Engineer: This site on bacterial deoxyuridine 5'-triphosphate nucleotidohydrolase (dUTPase) sets prolines, a histidine and a tryptophan among charged side chains, including an adjacent glutamate and arginine. A binder has to cover the rings while accommodating both charges.

The target sequence is MELKVQLLSDSGTLPTRSHEGDAGLDLYAAEPAHIGPGERWQVATGIAVEIPAGHAGLVLPRSGLAQRHGISLVNAPGLIDAGYRGEVKVLLLNNDPAEIFRIKPGDRIAQLLVTPFVSVEPQQAETLSETGRGDSGFGSTGR

The starting 70-residue minibinder is MRVRITEYPDVVFIKAITDDGDRLQVRAFEHDGRTVVGTQGDRDTEENRRILAALAPLARARFEEMMARQ

Predicted structure:
């Protein structure tokens, strides 16, 4: 299955896999940025993608940035619908209480996962079927 | 409108909170030998665009003044 990618500027970089068999494709910054402590900033990738029908794109944080710099995405996972043709932008949050996070063009700032999904039609129901679990998902056994 | 300027050795941040409660952010820093200014805000309104357009040259000037002192 191919993912069609449009480079929107000379600064856009085609997403890549670091290792064969990896689920995620690295997303690269197209612009420099500085993100202050506790601040959010949207960083452009310089690309647009054509997600195949029946699939969604998920924009996910990189574990190395999370561990070393406290970087997360505000809206993780970011959702890209199959019909979206705009630039992919990454809304980064710097969770470090004191340090600036600095971005250079070409840095890997996120990853993209393309996944199939089940299309469902919501239907209102007066009741739901009973299960052994019931409503005890919040740690109650009824005792 | 409340405005706060924060200087680091390599970047100037300007943050503003408008009377409507929107957060506006401006950053000035060096990239490839030039001063770069980035602006973003909670909402893309004509008023917020005007405020960002006014804050951008302030951030640039403060950054360049700061660099000249070093």
């Amino acid at each position: 299955m191919e993912l069609k990618v449009q480079l929107l500027s000379d600064s856009g970089t085609l997403p890549t896999r670091s290792h064969e068999g990896d689920a995620g494709l690295d997303l690269y910054a197209a612009e420099p940025a500085h993100i202050g402590p506790g601040e959010r900033w949207q960083v452009a990738t310089g690309i647009a993608v054509e997600i195949p029908a029946g699939h969604a794109g998920l924009v996910l944080p990189r574990s190395g940035l999370a561990q070393r710099h406290g970087i997360s995405l505000v809206n993780a996972p970011g959702l890209i619908d199959a019909g979206y043709r705009g630039e992919v932008k990454v809304l980064l949050l710097n969770n470090d209480p004191a340090e600036i996070f600095r971005i250079k063009p070409g840095d890997r700032i996120a990853q993209l996962l393309v996944t199939p999904f089940v299309s469902v039609e919501p239907q209102q129901a007066e009741t739901l079927s009973e299960t052994g679990r019931g409503d005890s998902g919040f740690g109650s056994t009824g005792r | 409108m409340r405005v706060r300027i924060t200087e680091y050795p390599d970047v100037v941040f300007i943050k503003a909170i408008t009377d409507d409660g929107d957060r506006l952010q401006v950053r000035a820093f060096e990239h490839d030998g030039r001063t770069v200014v980035g602006t973003q805000g909670d909402r893309d309104t004509e008023e917020n665009r005007r405020i960002l357009a006014a804050l951008a040259p302030l951030a640039r000037a403060r950054f360049e003044e700061m660099m000249a002192r070093q």

Analyst: Every structure and binding outcome here comes from computation, not experiment. The binder meets the site mainly with four strands, and every swap is in the binder.

Engineer: Tag the step with methionine in place of His31 and glutamine in place of Asp42: better, worse or tie?

Analyst: Worse, by prediction. Met31 still lies against the target's Pro32 and Pro105, but the binder's loop residue 42 loses its salt bridge to target Arg40. That could explain the drop, though neither swap is isolated. The starting design remains the current lead.

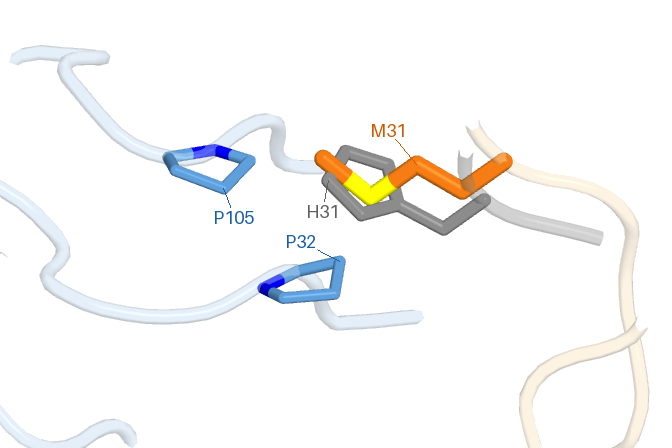
Methionine in place of His31 near target Pro32 and Pro105, with the old side chain gray, the new one orange and target residues blue. The close-ups each come from a single predicted structure, whose polar contacts are dashed; some don't hold up in repeat predictions, and the text doesn't count them.

Engineer: How does arginine in place of Gln25, on the third strand, look for binding?

Analyst: Promising: predicted binding improves. Arg25 keeps glutamine's hydrogen bond to the backbone of target Arg40 and its contact with Trp41, and now also lies along Arg40. The binder's Arg27 gains a salt bridge to target Glu39. These gains apparently outweigh the nearby like charge, and this becomes the current lead.

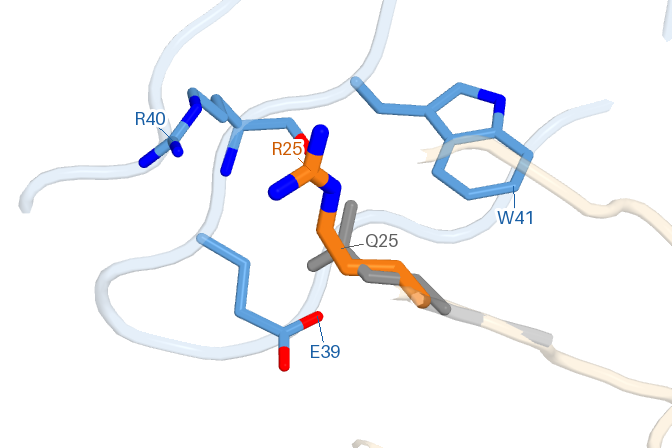
Arginine in place of Gln25, with target Glu39, Arg40 and Trp41.

Engineer: Where does methionine in place of Phe29, with valine in place of Thr39, rank?

Analyst: Below the current lead in predicted binding. Met29 reaches the same target residues, Pro32, Ala33 and His34, and binder position 39 still only grazes Trp41. The binder's Arg27 shifts, however, losing its salt bridge to Glu39. Either swap could be responsible.

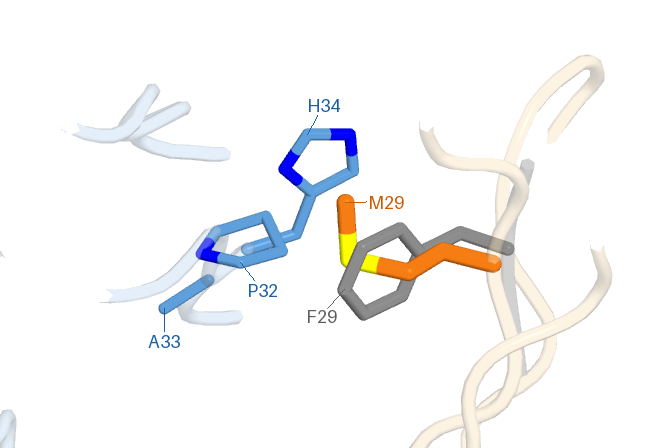
Methionine in place of Phe29, with target Pro32, Ala33 and His34.

Engineer: Tell me if tyrosine in place of Phe13, with leucine in place of Gln40, compromises binding.

Analyst: Yes, severely, in the prediction, and no reliable complex emerges. Phe13 had rested on the target's His34, Gly36 and Ile100. Gln40, on the fourth strand, had touched target Trp41 and hydrogen-bonded to the backbone of Gln42. Leucine's side chain cannot form that bond, but the added hydroxyl at 13 may also matter.

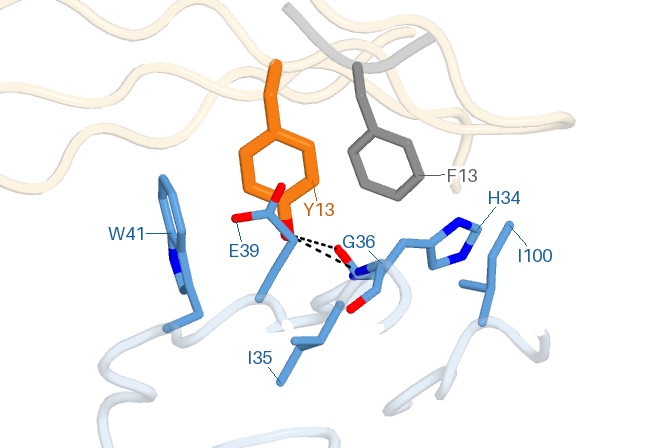
Tyrosine in place of Phe13, with target residues including His34, Gly36 and Ile100.

Engineer: With valine in place of Arg25 and arginine in place of Gln40, is it a stronger binder or a weaker one?

Analyst: A much weaker one, as modelled, with no trustworthy placement. Both original side chains contacted the target's Trp41 and hydrogen-bonded to its backbone nearby, so two likely anchors change at once.

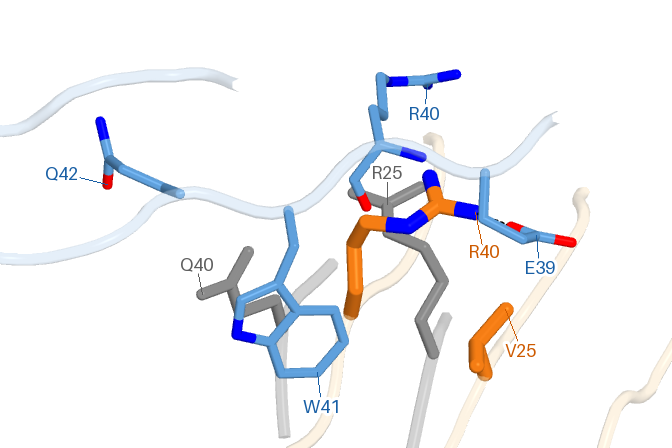
Valine in place of Arg25 and arginine in place of Gln40, with target Glu39, Arg40, Trp41 and Gln42.

Engineer: What tag goes on isoleucine in place of Phe29, with phenylalanine in place of His31?

Analyst: A predicted tie, so the current lead stays. Ile29 keeps the target's Pro32 and His34 but loses Ala33, while Phe31 covers the same two prolines as histidine. The binder's Arg27 loses its salt bridge here too, so that loss need not be costly. The swaps might offset each other.

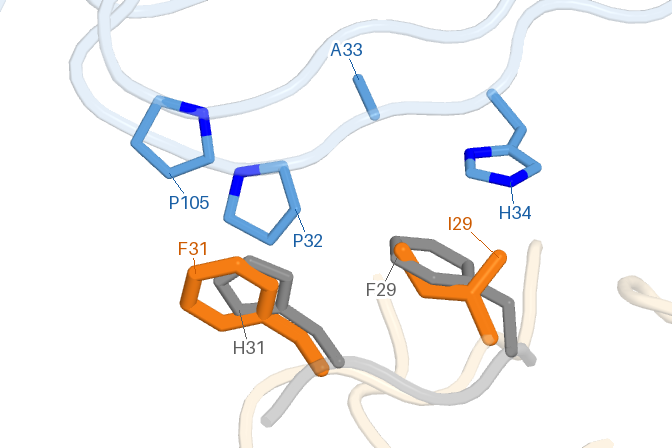
Isoleucine in place of Phe29 and phenylalanine in place of His31, with target Pro32, Ala33, His34 and Pro105.

Engineer: How does tyrosine in place of His31 look alone?

Analyst: Unremarkable, with predicted binding about unchanged. Tyr31 keeps target Pro32 and Pro105 and also reaches Lys104. Aromatic faces generally suit proline rings, and histidine may already do that job. The swap is not kept.

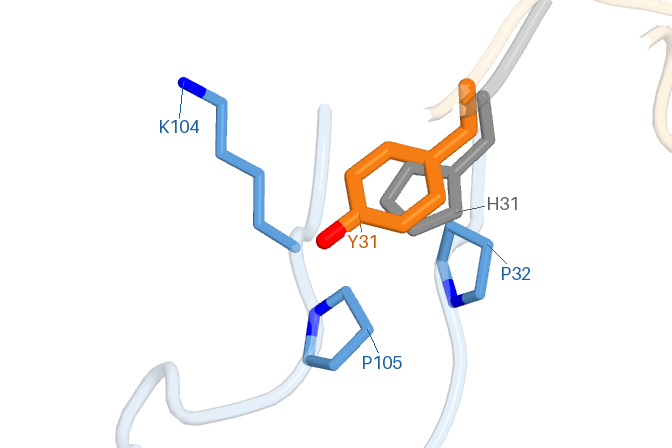
Tyrosine in place of His31, with target Pro32, Lys104 and Pro105.

Engineer: How should isoleucine in place of Gln40, with tyrosine in place of Asp42, be ranked?

Analyst: Far below the current lead, by prediction, and without a dependable pose. The swaps remove the amide that bonded to the target's Gln42 backbone and the carboxylate that paired with its Arg40. Losing both polar partners is a plausible cause.

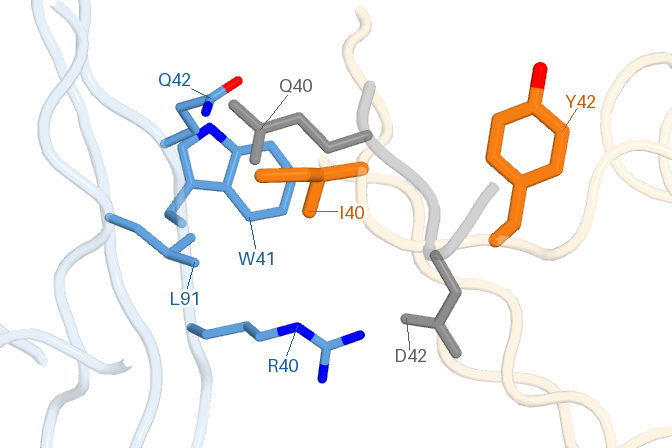
Isoleucine in place of Gln40 and tyrosine in place of Asp42, with target Arg40, Trp41, Gln42 and Leu91.

Engineer: Does phenylalanine in place of Arg25 compromise binding?

Analyst: Yes, predicted binding falls sharply. Phe25 still touches the target's Trp41, but loses both the packing and the backbone hydrogen bond at Arg40. Covering the tryptophan seems insufficient here without a long, polar side chain.

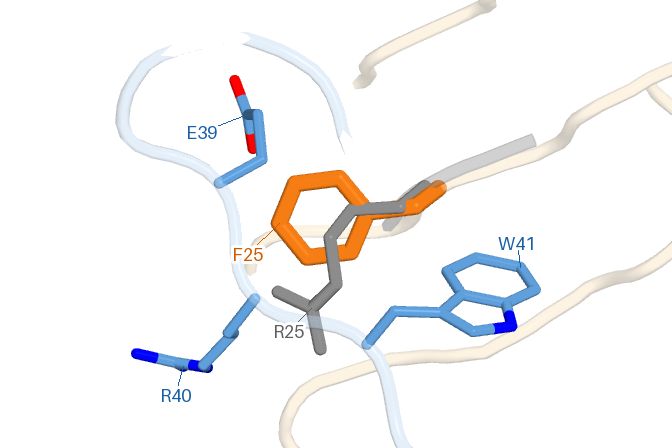
Phenylalanine in place of Arg25, with target Glu39, Arg40 and Trp41.

Engineer: Stronger or weaker with leucine in place of Thr39?

Analyst: Stronger, as computed, and it becomes the current lead. This fourth-strand position only brushes the target's Trp41 before and after, so the contacts don't explain the gain.

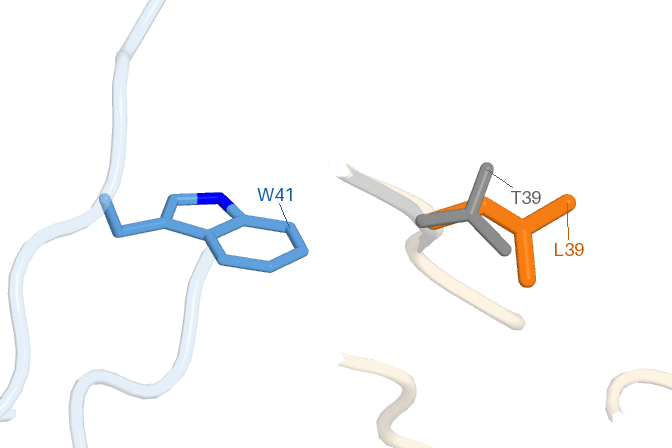
Leucine in place of Thr39, with target Trp41.

Engineer: Better, worse or tie for aspartate in place of Arg25?

Analyst: Worse, in the prediction. An acid might seem a good partner for target Arg40, but Asp25 forms no salt bridge. It gives up arginine's packing against Arg40 and Trp41 and sits near the target's Glu39, where repulsion is likely.

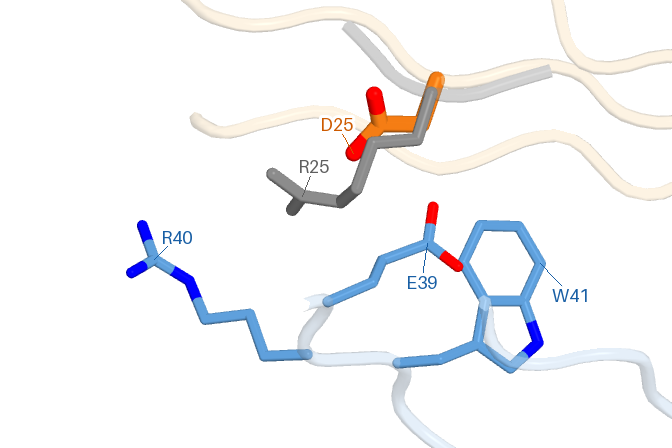
Aspartate in place of Arg25, with target Glu39, Arg40 and Trp41.

Engineer: What is the outlook for glycine in place of Phe29?

Analyst: Very poor; modelled binding deteriorates greatly. The ring had covered target Pro32, Ala33 and His34, whereas glycine hardly reaches His34. The binder's Arg27 rearranges toward this patch and leaves Glu39. The missing bulk probably matters, and glycine can also destabilize a strand.

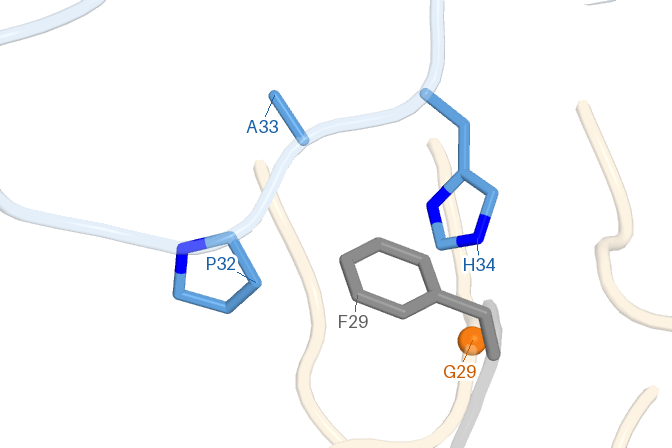
Glycine in place of Phe29, with target Pro32, Ala33 and His34.

Engineer: Where does tyrosine in place of Phe29 rank?

Analyst: Below the current lead in expected binding. Tyr29 retains target Pro32 and His34 but loses Ala33, and the binder's Arg25 stops packing against target Arg40. The hydroxyl may nudge the fit, so an aromatic ring alone is not enough.

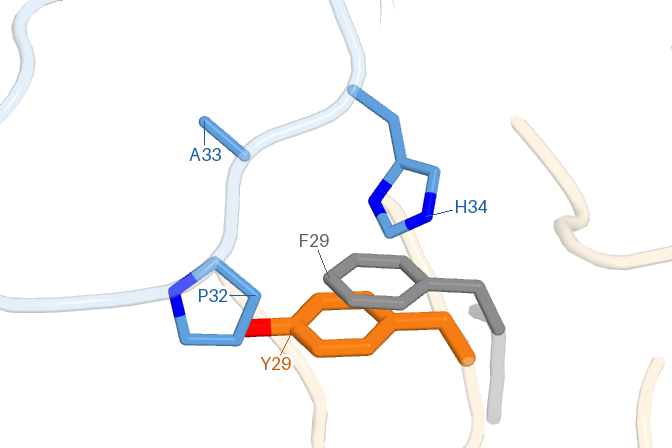
Tyrosine in place of Phe29, with target Pro32, Ala33 and His34.

Engineer: Tell me if glutamate in place of Asp10, with glutamine in place of His31, harms binding.

Analyst: Yes, the predicted loss is large, and the binder's position becomes uncertain. Asp10, in a loop, had formed a salt bridge with target Arg102, and His31 had covered the prolines. Glutamate keeps the charge but is longer, while glutamine lacks a ring. Their effects cannot be separated.

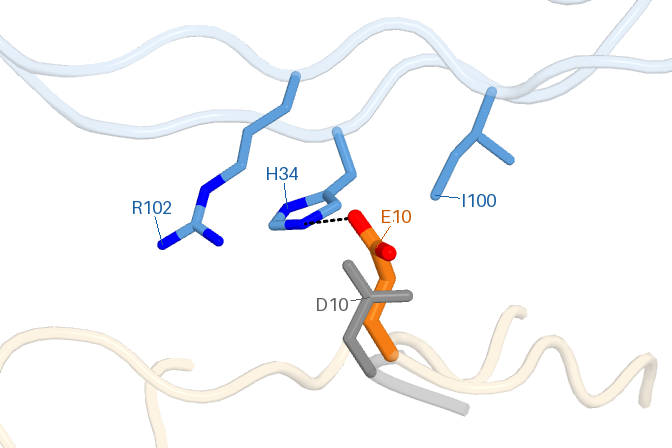
Glutamate in place of Asp10, with target His34, Ile100 and Arg102.

Engineer: Is the variant with histidine in place of Lys15 and tyrosine in place of His31 stronger or weaker?

Analyst: Stronger, by prediction, and both swaps enter the current lead. Lys15, on the second strand, had by now only slight contact with target Glu39, whereas His15 hydrogen-bonds to it. Tyr31 keeps both prolines. Tyrosine alone tied in an earlier design, which points toward His15, though that swap is never tried by itself.

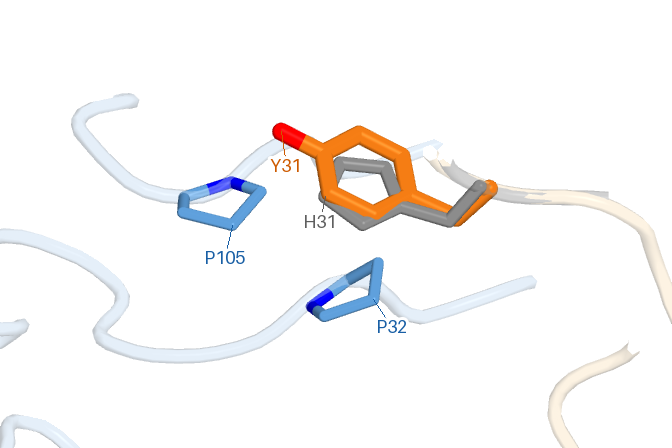
Tyrosine in place of His31, with target Pro32 and Pro105.

Engineer: What tag fits histidine in place of Val11, with serine in place of Phe13?

Analyst: Far worse, as predicted, so neither is kept. His11 retains valine's contact with target His34 and adds Ile100, and both new residues hydrogen-bond to Glu39. But Phe13's cover over His34, Gly36 and Ile100 disappears, the binder's Tyr8 leaves Ile100, and His15 loses its bond to Glu39. The new polar contacts apparently cannot repay those losses.

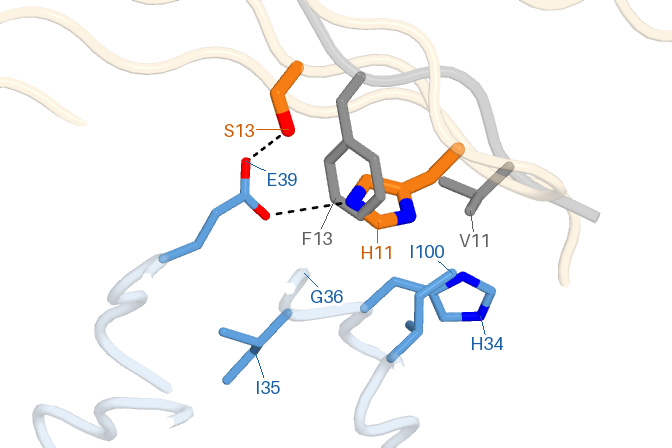
Histidine in place of Val11 and serine in place of Phe13, with target His34, Ile35, Gly36, Glu39 and Ile100.

Engineer: Which design is best overall?

Analyst: The one carrying His15, Arg25, Tyr31 and Leu39. Its predicted binding is far better than the starting design's, and its interface is modelled with confidence.

Its sequence is MRVRITEYPDVVFIHAITDDGDRLRVRAFEYDGRTVVGLQGDRDTEENRRILAALAPLARARFEEMMARQ

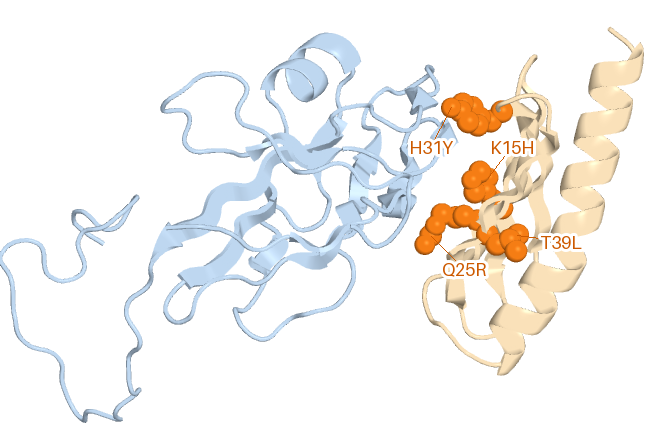
The final complex, with the target pale blue, the binder pale orange and side chains that differ from the start as orange spheres.

Engineer: So what does this target want from a binder?

Analyst: The predictions favor nonpolar cover along the target's stretch from Pro32 to Gly36 and over Ile100, supplied by the binder's Tyr8, Val11, Phe13 and Phe29. Position 29 prefers phenylalanine to tyrosine or glycine, though isoleucine ties in one pairing. Position 31 accepts histidine or tyrosine against the prolines.

Around the target's Glu39, Arg40 and Trp41, they favor arginine at binder position 25 over glutamine, aspartate or phenylalanine, with His15 and Arg27 engaging Glu39. Leucine is favored over threonine at binder position 39, for reasons the contacts leave open.

They also favor keeping the binder's Asp10 and Asp42 opposite the target's arginines, its Gln40 bonded to the target backbone, and its Phe13 intact, although those four change only in paired swaps. Avoid stripping nonpolar cover to gain hydrogen bonds, or trading the polar anchors for hydrophobic bulk.